# Reading a binder interface on a DUF6455 domain

## The starting design and how it sits

The target is the DUF6455 domain-containing protein from the bacterium Shimia gijangensis; DUF marks a domain of unknown function. The binder is a small helical protein of 92 residues.

Target sequence: MKDVKKPKGYIGLMERMAEHMGIDLTQCQDELGISPFTIERMMEKCSACGESADCVSILSQPQTADSEQPPSYCCNRKVLMHLARSTAKSD

Starting binder sequence: HRRIIIKQLYQIIYEILEKADKLKKARGKDPKKVRKYEREINKLLRKLIRVAKKLGDKKILKRLEKFSNNFFDDIMEEDLELVDLKFLDIVN

Nothing here has been tested at the bench: the structures and every effect on binding are a model's predictions.

The binder uses two of its helices. From helix 1, Y10 rests on the target's G33, while Y14, L17 and D21 gather around the target's F37, and D21 also forms a salt bridge with the target's R41. Helix 4 brings a mixed face. Its L80 meets F37, L82 covers K78 and V79, L85 sits against V79 and H82, and L88 covers G33 and I34. Between these leucines lie acids: E81 pairs with R41 and K45, D84 hydrogen-bonds to T38 and to the backbone of S35, and D89 hydrogen-bonds to H82. Just before helix 4, D79 pairs with K45, and at the chain's end N92 reaches the backbone of L32.

Each round below changes one or more binder residues in the best design so far, called the reference. Try to guess each answer before reading it.

## Helix 1 and helix 4 against the target

Round 1. What happens when Y10F on helix 1 is combined with E81Q/L85Q/L88Q on helix 4?

Prediction: the combination is expected to be a much weaker binder, so the starting design stays the reference. The model cannot settle on a way for this variant to dock, so there are no new contacts to compare. In the reference, E81 pairs with R41 and K45, while L85 and L88 cover V79, H82, G33 and I34. Putting polar amides in place of two greasy leucines is a plausible cost, but four substitutions together cannot be told apart.

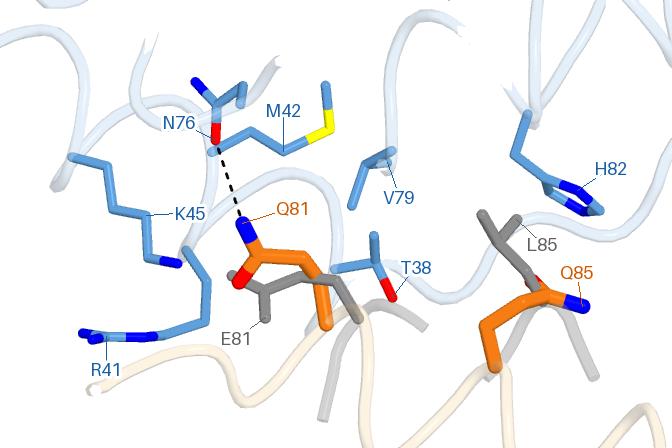
Close-up of E81Q and L85Q near the target's T38, R41, K45, V79 and H82, with the old side chains gray, the new ones orange and the target's residues blue. Each close-up shows one of several predicted models, with close polar atoms joined by dashes; the description keeps to bonds found in a majority of the models.

Round 2. What if Y10 alone changes, as Y10Q?

Prediction: no real change is expected, and the reference stays put. Y10 lies against the target's G33; Q10 only grazes G33 and L32. Since most of that contact goes at no predicted cost, the tyrosine probably contributes little here.

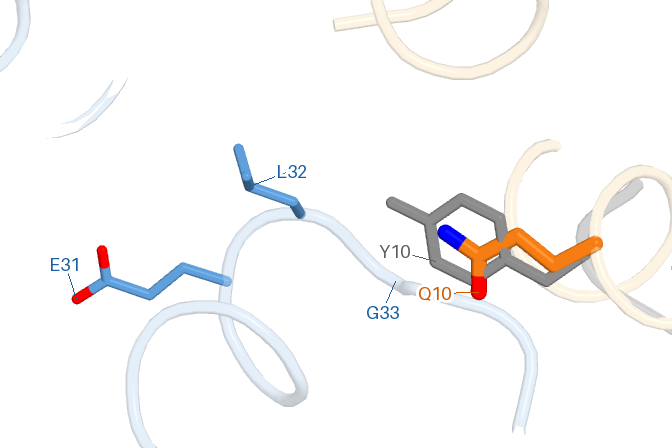
Close-up of Y10Q beside the target's E31, L32 and G33.

Round 3. Now take four fairly conservative substitutions, Y14F/L17Y on helix 1 and L82M/D89E on helix 4. Do they add up to something better?

Prediction: this variant is expected to bind much more weakly, and it is not carried forward. Yet all four new side chains keep their old partners: F14 and Y17 on F37, M82 on K78 and V79, E89 hydrogen-bonded to H82. The losses are elsewhere, where Y10 leaves G33, D21 leaves F37, and D84 gives up its hydrogen bond to the backbone of S35. That lost bond may be part of the cost, but the contacts do not fully explain so large a drop.

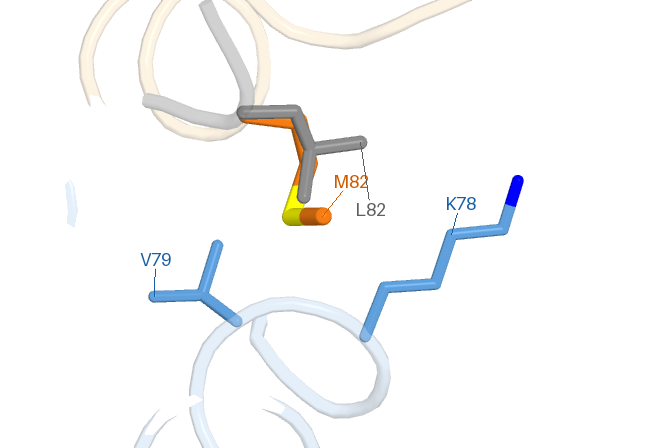
Close-up of L82M beside the target's K78 and V79.

Round 4. How does E18R on helix 1 fare alongside E81Q/L85V/D89T on helix 4?

Prediction: together they are expected to hurt badly, and the reference is unchanged. Q81 still touches T38, R41, K45 and V79, but both of E81's salt bridges are gone. T89 hardly reaches H82 and loses the hydrogen bond, V85 keeps its place on V79 and H82, and R18 finds no lasting partner. D79 picks up a salt bridge with R41, and Y10 and Y14 gain contacts with L32 and P36. Losing the negative charge at 81 is a likely contributor, though this mixture cannot prove it.

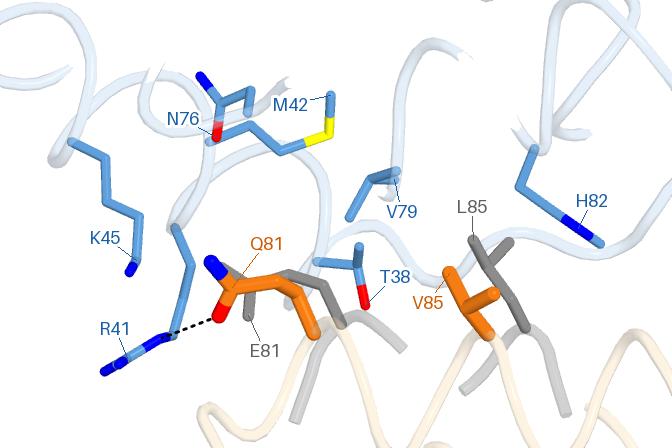
Close-up of E81Q and L85V near the target's T38, R41, K45, V79 and H82.

## Around F37, R41 and K45

Round 5. D21 is a small acid on helix 1. What does D21W do?

Prediction: D21W is expected to be a stronger binder, and it becomes the new reference. D21 touched F37 and paired with R41; W21 gives up that salt bridge but lies against both residues. E81 also loses its bond to R41, while E18 now sits near the target's E40, two like charges close together. The tryptophan's large aromatic surface probably repays the lost charge pairing.

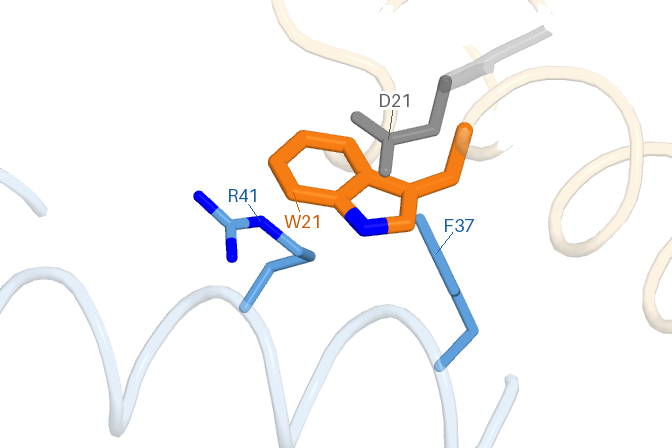
Close-up of D21W beside the target's F37 and R41.

Round 6. With W21 in place, what do E18S on helix 1, L85G/D89P on helix 4 and N92R at the chain's end do together?

Prediction: a much weaker binder is expected, so the D21W design remains the reference. No trustworthy docked arrangement emerges. At stake are L85's contact with V79 and H82, D89's hydrogen bond to H82, N92's bond to the backbone of L32, and E18's contact with F37. Glycine and proline both tend to destabilize helices, so helix 4 itself may suffer, although the four effects cannot be separated.

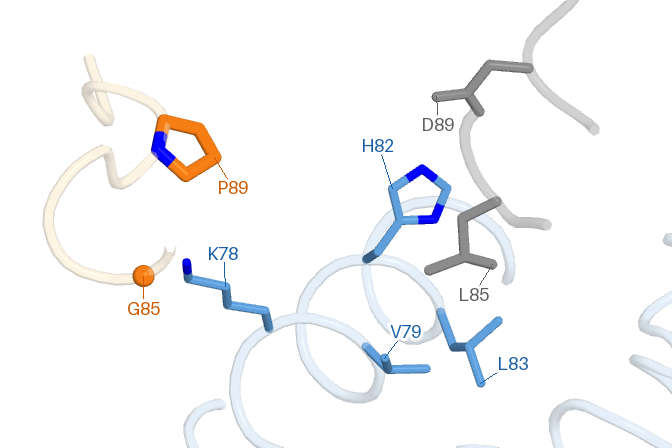
Close-up of L85G and D89P, laid onto the earlier design's pose, near the target's K78, V79, H82 and L83.

Round 7. D79 sits in the loop before helix 4. Does it matter if it becomes the longer acid, D79E?

Prediction: the two are expected to bind about equally well, and the reference is kept. D79 and E79 both form a salt bridge with the target's K45. The charge is the same, which is probably why the extra length makes so little difference.

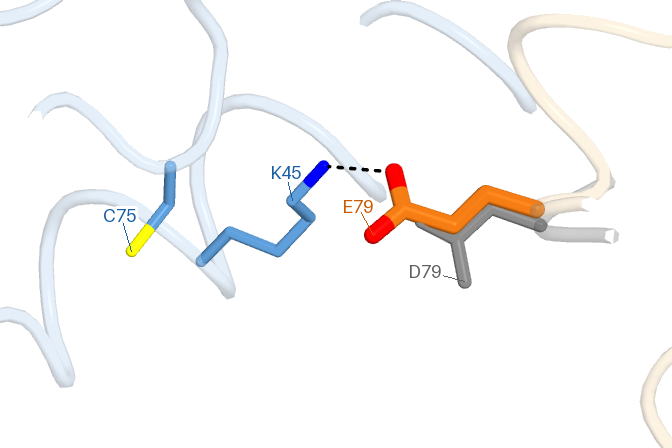
Close-up of D79E beside the target's K45 and C75.

## The G33 to T38 stretch and H82

Round 8. Near the end of helix 4, what does L88Q do on its own?

Prediction: L88Q is expected to hurt a great deal, and it is dropped. Q88 still touches G33 and I34, as L88 did, and even adds a hydrogen bond to the backbone of G33. The likely problem is a polar side chain in a greasy spot, a cost the extra bond does not seem to cover.

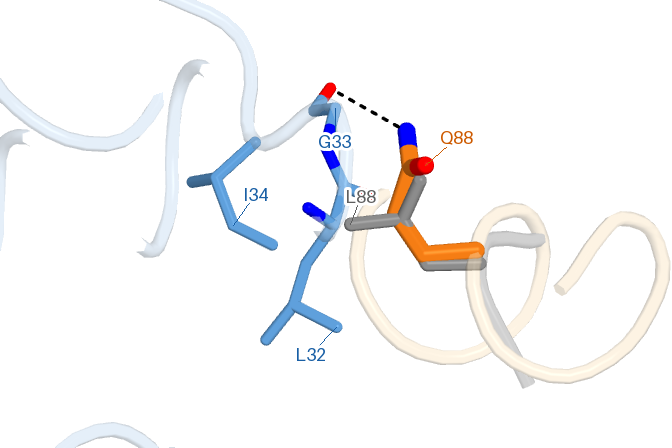
Close-up of L88Q beside the target's L32, G33 and I34.

Round 9. D84N, also on helix 4, swaps an acid for an amide of nearly the same size. Is it a harmless exchange?

Prediction: far from harmless; the variant is expected to be a much weaker binder, and D84 stays. N84 keeps the hydrogen bonds to T38 and to the backbone of S35 but loses its packing against T38. Elsewhere L17 comes away from F37, E18 no longer crowds E40, and L88 gains L32. With size almost constant, the lost negative charge is the natural suspect, although the contacts show no charged partner for it.

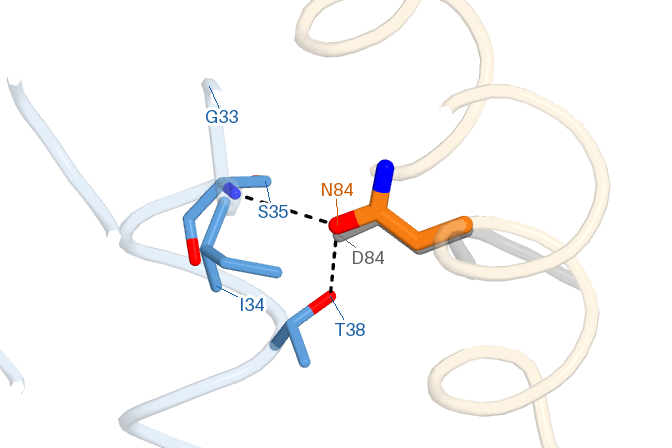
Close-up of D84N near the target's G33, I34, S35 and T38.

Round 10. Back to position 88: how does L88T compare?

Prediction: it is expected to be a weaker binder, though the drop is smaller than with glutamine, and the reference holds. T88 keeps I34 but loses G33, while N92 gains contact with L32. Threonine is smaller than leucine and partly polar, so it probably fills this greasy spot less well.

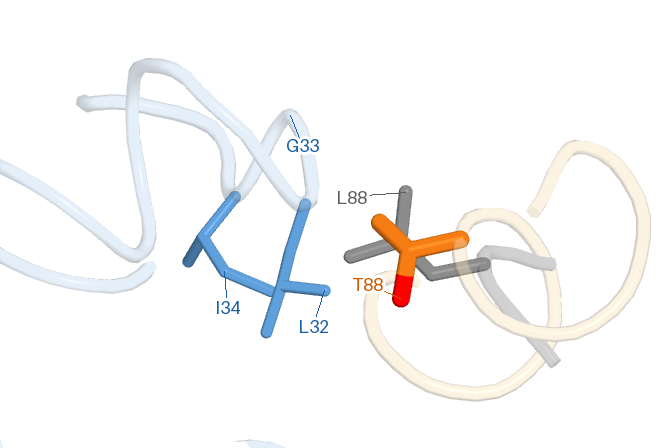
Close-up of L88T beside the target's L32, G33 and I34.

Round 11. If leucine suits position 88, what about placing one a single residue further along, as D89L?

Prediction: D89L is expected to weaken binding severely, and the reference does not move. D89 hydrogen-bonds to the target's H82, whereas the model finds no dependable placement for the leucine variant. A leucine side chain cannot make that hydrogen bond, which may be why it fails here.

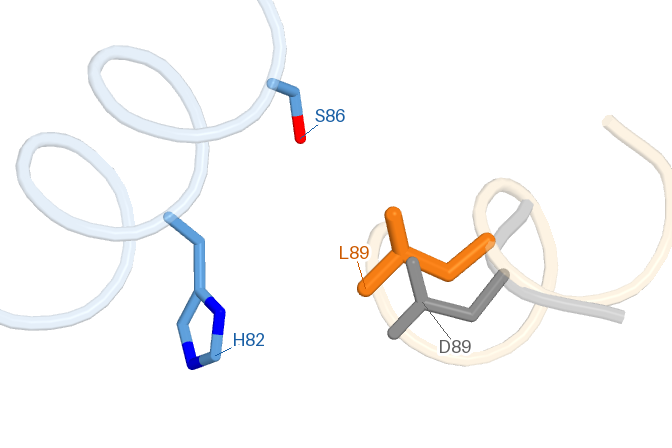
Close-up of D89L beside the target's H82 and S86.

## Helix 1 beside S35, F37 and E40

Round 12. What happens when H1S at the start of the chain, Y14D/E18R on helix 1 and D79E before helix 4 arrive together?

Prediction: the set is expected to help, and this design becomes the new reference. Y14 lay against P36 and F37; D14 instead hydrogen-bonds to S35 and to the backbone of F37. E18 sat close to E40 with the same charge, while R18 forms a salt bridge with E40 and still covers F37. Residue 1 touches nothing either way, and E79 keeps the bond to K45. Turning a repulsion at E40 into an attraction is a plausible source of the gain, but credit cannot be divided among the four.

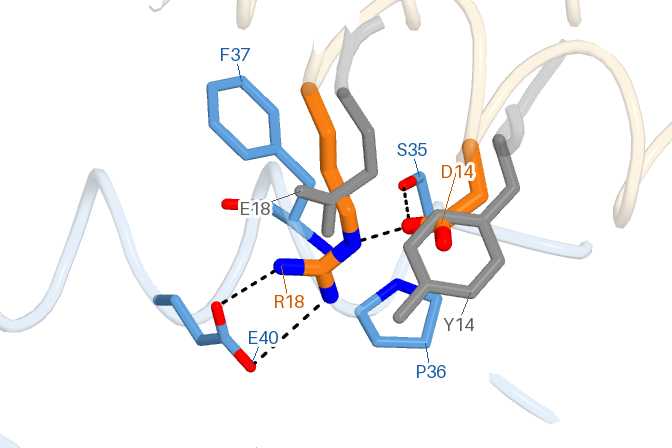
Close-up of Y14D and E18R beside the target's S35, P36, F37 and E40.

Round 13. From that design, what do D14H/L17F/R18G on helix 1 and L82V on helix 4 do?

Prediction: they are expected to make a much weaker binder, so the round 12 design stays in place. The variant's docking is too uncertain to read. What it puts at risk is clear: D14's hydrogen bonds to S35 and the backbone of F37, L17's contact with F37, R18's salt bridge with E40, and L82's contact with K78. Glycine at 18 has no charge to offer E40, which may be one cost among several.

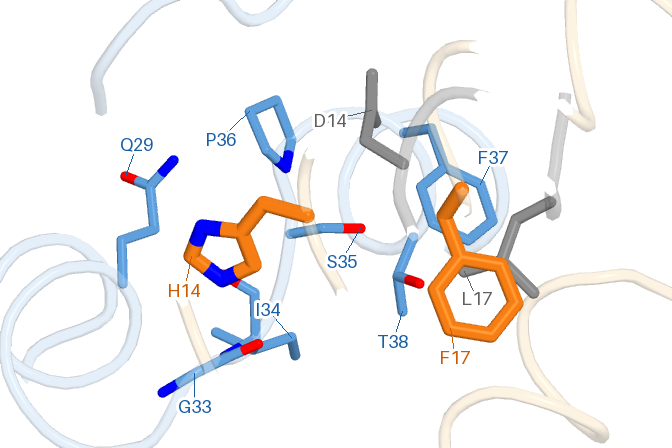
Close-up of D14H and L17F near the target's S35, P36, F37 and T38.

## Helix 4 from T38 to H82

Round 14. What is the effect of L17S on helix 1 with E81M/D84E/D89N on helix 4?

Prediction: binding is expected to be much weaker, and nothing is carried forward. Again no reliable pose appears. In the reference, L17 covers F37, E81 pairs with K45, D84 bonds to T38 and the backbone of S35, and D89 bonds to H82. Methionine cannot replace E81's charge opposite K45, a probable loss, but the other three changes may matter as much.

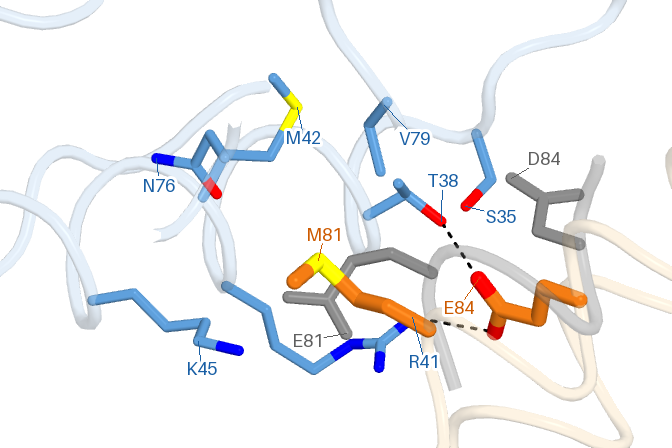
Close-up of E81M and D84E near the target's S35, T38, R41, K45 and V79.

Round 15. And D84Y/L85S/L88W/D89Q, all on helix 4?

Prediction: this variant is expected to be far weaker, leaving the reference as it was. The model gives no clear view of how it would sit. The substitutions replace D84's hydrogen bonds, the leucine contacts with V79, H82, G33 and I34, and D89's bond to H82. Tyrosine and tryptophan are much bulkier than the residues they replace and may not fit, though the round cannot single them out.

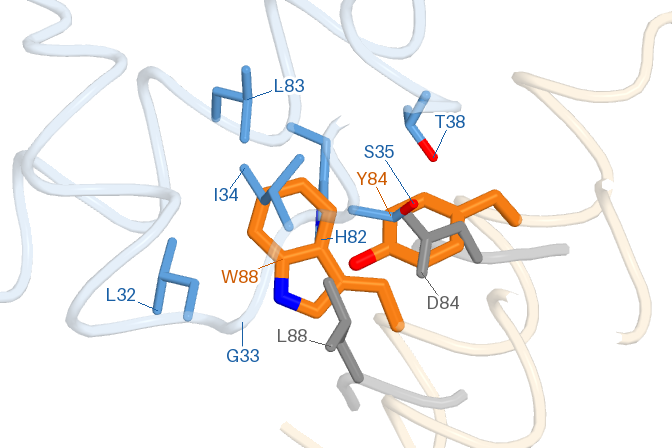
Close-up of D84Y and L88W near the target's G33, I34, S35, T38 and H82.

Round 16. What if only D84 changes, to a large basic residue, D84R?

Prediction: D84R is expected to hurt severely, and D84 is retained. The reference aspartate bonds to T38 and the backbone of S35; with arginine, the predicted docking falls apart. Arginine is much larger and reverses the charge, and either could plausibly be to blame.

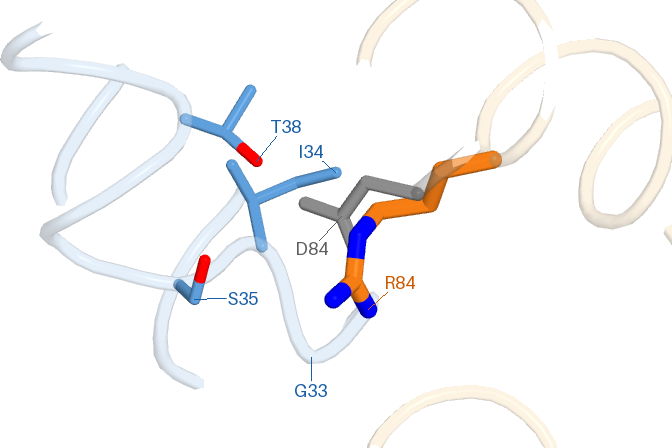
Close-up of D84R near the target's G33, I34, S35 and T38.

Round 17. Do L17I/E81D/D84F/D89E, two of which keep an acid in place, do any better?

Prediction: no, a much weaker binder is expected, and the reference stands. No confident interface can be drawn for it. The acids at 81 and 89 survive in altered length, and isoleucine is as greasy as leucine. Phenylalanine, however, cannot make D84's side-chain hydrogen bonds to T38 and the backbone of S35, a likely but unisolated cause.

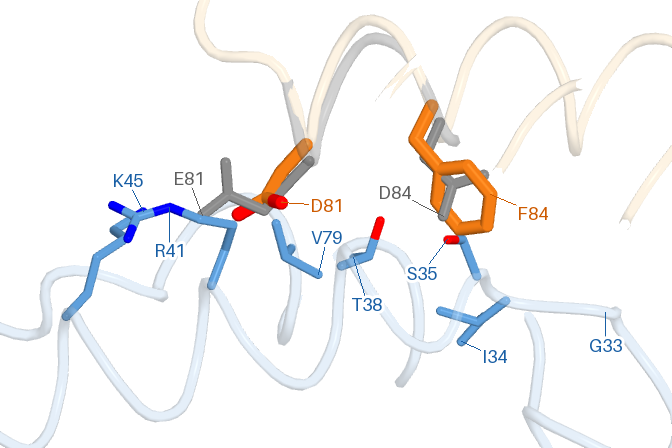
Close-up of E81D and D84F, laid onto the earlier design's pose, near the target's S35, T38, R41, K45 and V79.

Round 18. What does E81R do by itself?

Prediction: it is expected to weaken binding greatly, and E81 remains. E81 touches T38 and R41 and forms a salt bridge with K45. The arginine variant has no settled pose, probably because it would bring a positive charge towards two positive target residues.

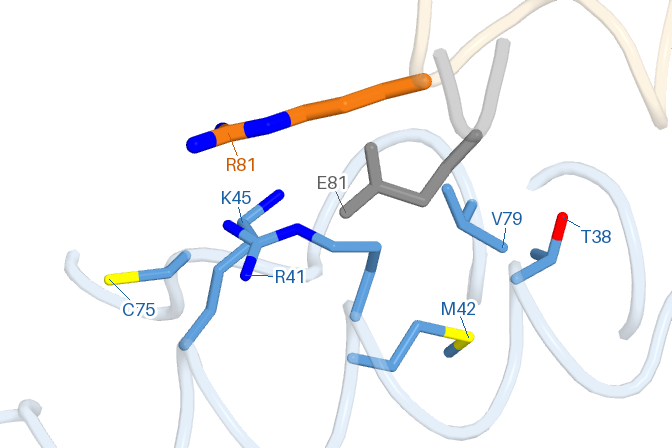
Close-up of E81R, laid onto the earlier design's pose, near the target's T38, R41, K45 and V79.

Round 19. Finally, what do L17Y/W21Y on helix 1 and L85M/D89Q on helix 4 do together?

Prediction: a weaker binder is expected, and the round 12 design keeps its place. This is despite several richer contacts: Y17 adds S35 to F37, Y21 keeps F37 and R41 and adds a hydrogen bond to R41, M85 adds I34 and L83, and N92 gains L32. Q89 still touches H82 but no longer hydrogen-bonds to it. That loss may count, yet the contacts as a whole do not explain the result.

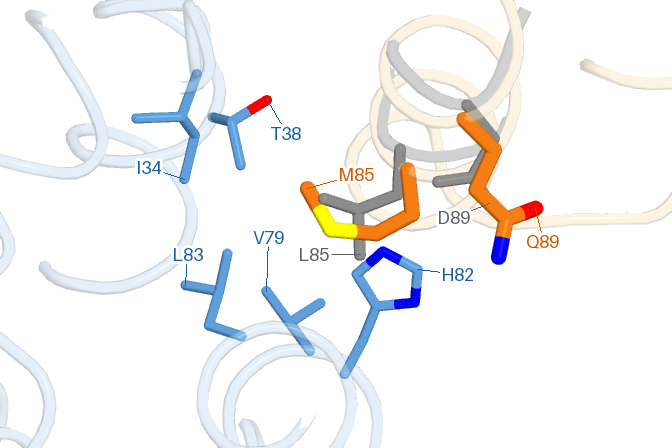
Close-up of L85M and D89Q near the target's I34, T38, V79, H82 and L83.

The best design overall is therefore the one from round 12. It differs from the start by H1S/Y14D/E18R/D21W/D79E and is expected to be a much stronger binder than the starting design.

Final binder sequence: SRRIIIKQLYQIIDEILRKAWKLKKARGKDPKKVRKYEREINKLLRKLIRVAKKLGDKKILKRLEKFSNNFFDDIMEEELELVDLKFLDIVN

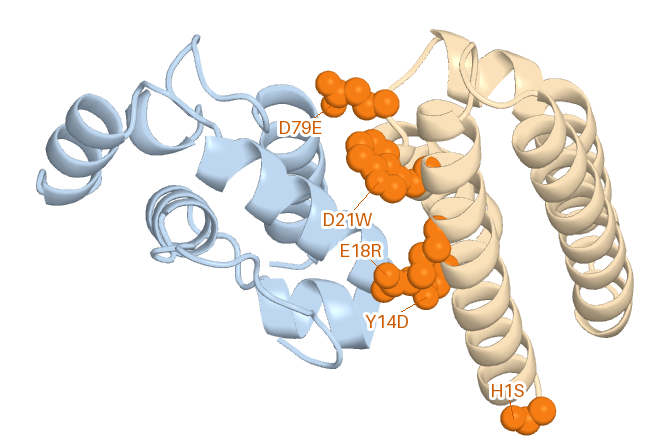
The whole final complex, with the target pale blue, the binder pale orange and the side chains that differ from the start shown as orange spheres.

## What this target wants from a binder

The predictions favor a helix 4 that alternates greasy and acidic residues. Position 88, against G33 and I34, favors leucine: threonine alone is expected to hurt, and glutamine alone to hurt more. Position 84, beside S35 and T38, favors aspartate, since asparagine and arginine each fail alone; glutamate, tyrosine and phenylalanine were tried only in mixtures. Position 81 favors an acid facing R41 and K45, and arginine there is the clearest thing to avoid. Position 89 favors a residue that can hydrogen-bond to H82, and leucine does poorly. Whether anything but aspartate would serve there is open, because the alternatives came only in combinations.

On helix 1, the predictions favor a large aromatic at position 21, where tryptophan meets F37 and R41; this gain was seen in isolation. An aspartate at 14, near S35 and F37, and an arginine at 18, facing E40, look promising, but they arrived together with two other changes. Leucines at 17, 82 and 85 are sensible to keep, though their replacements were never tested alone.

Some positions are forgiving. Position 10 tolerates glutamine, and position 79 accepts either acid opposite K45.

Two cautions follow. Matching charge to charge matters, so basic residues are best kept away from R41 and K45, and acidic ones away from E40. And a longer list of contacts does not guarantee a better prediction: glutamine at 88 gains a hydrogen bond and is still expected to bind much more weakly.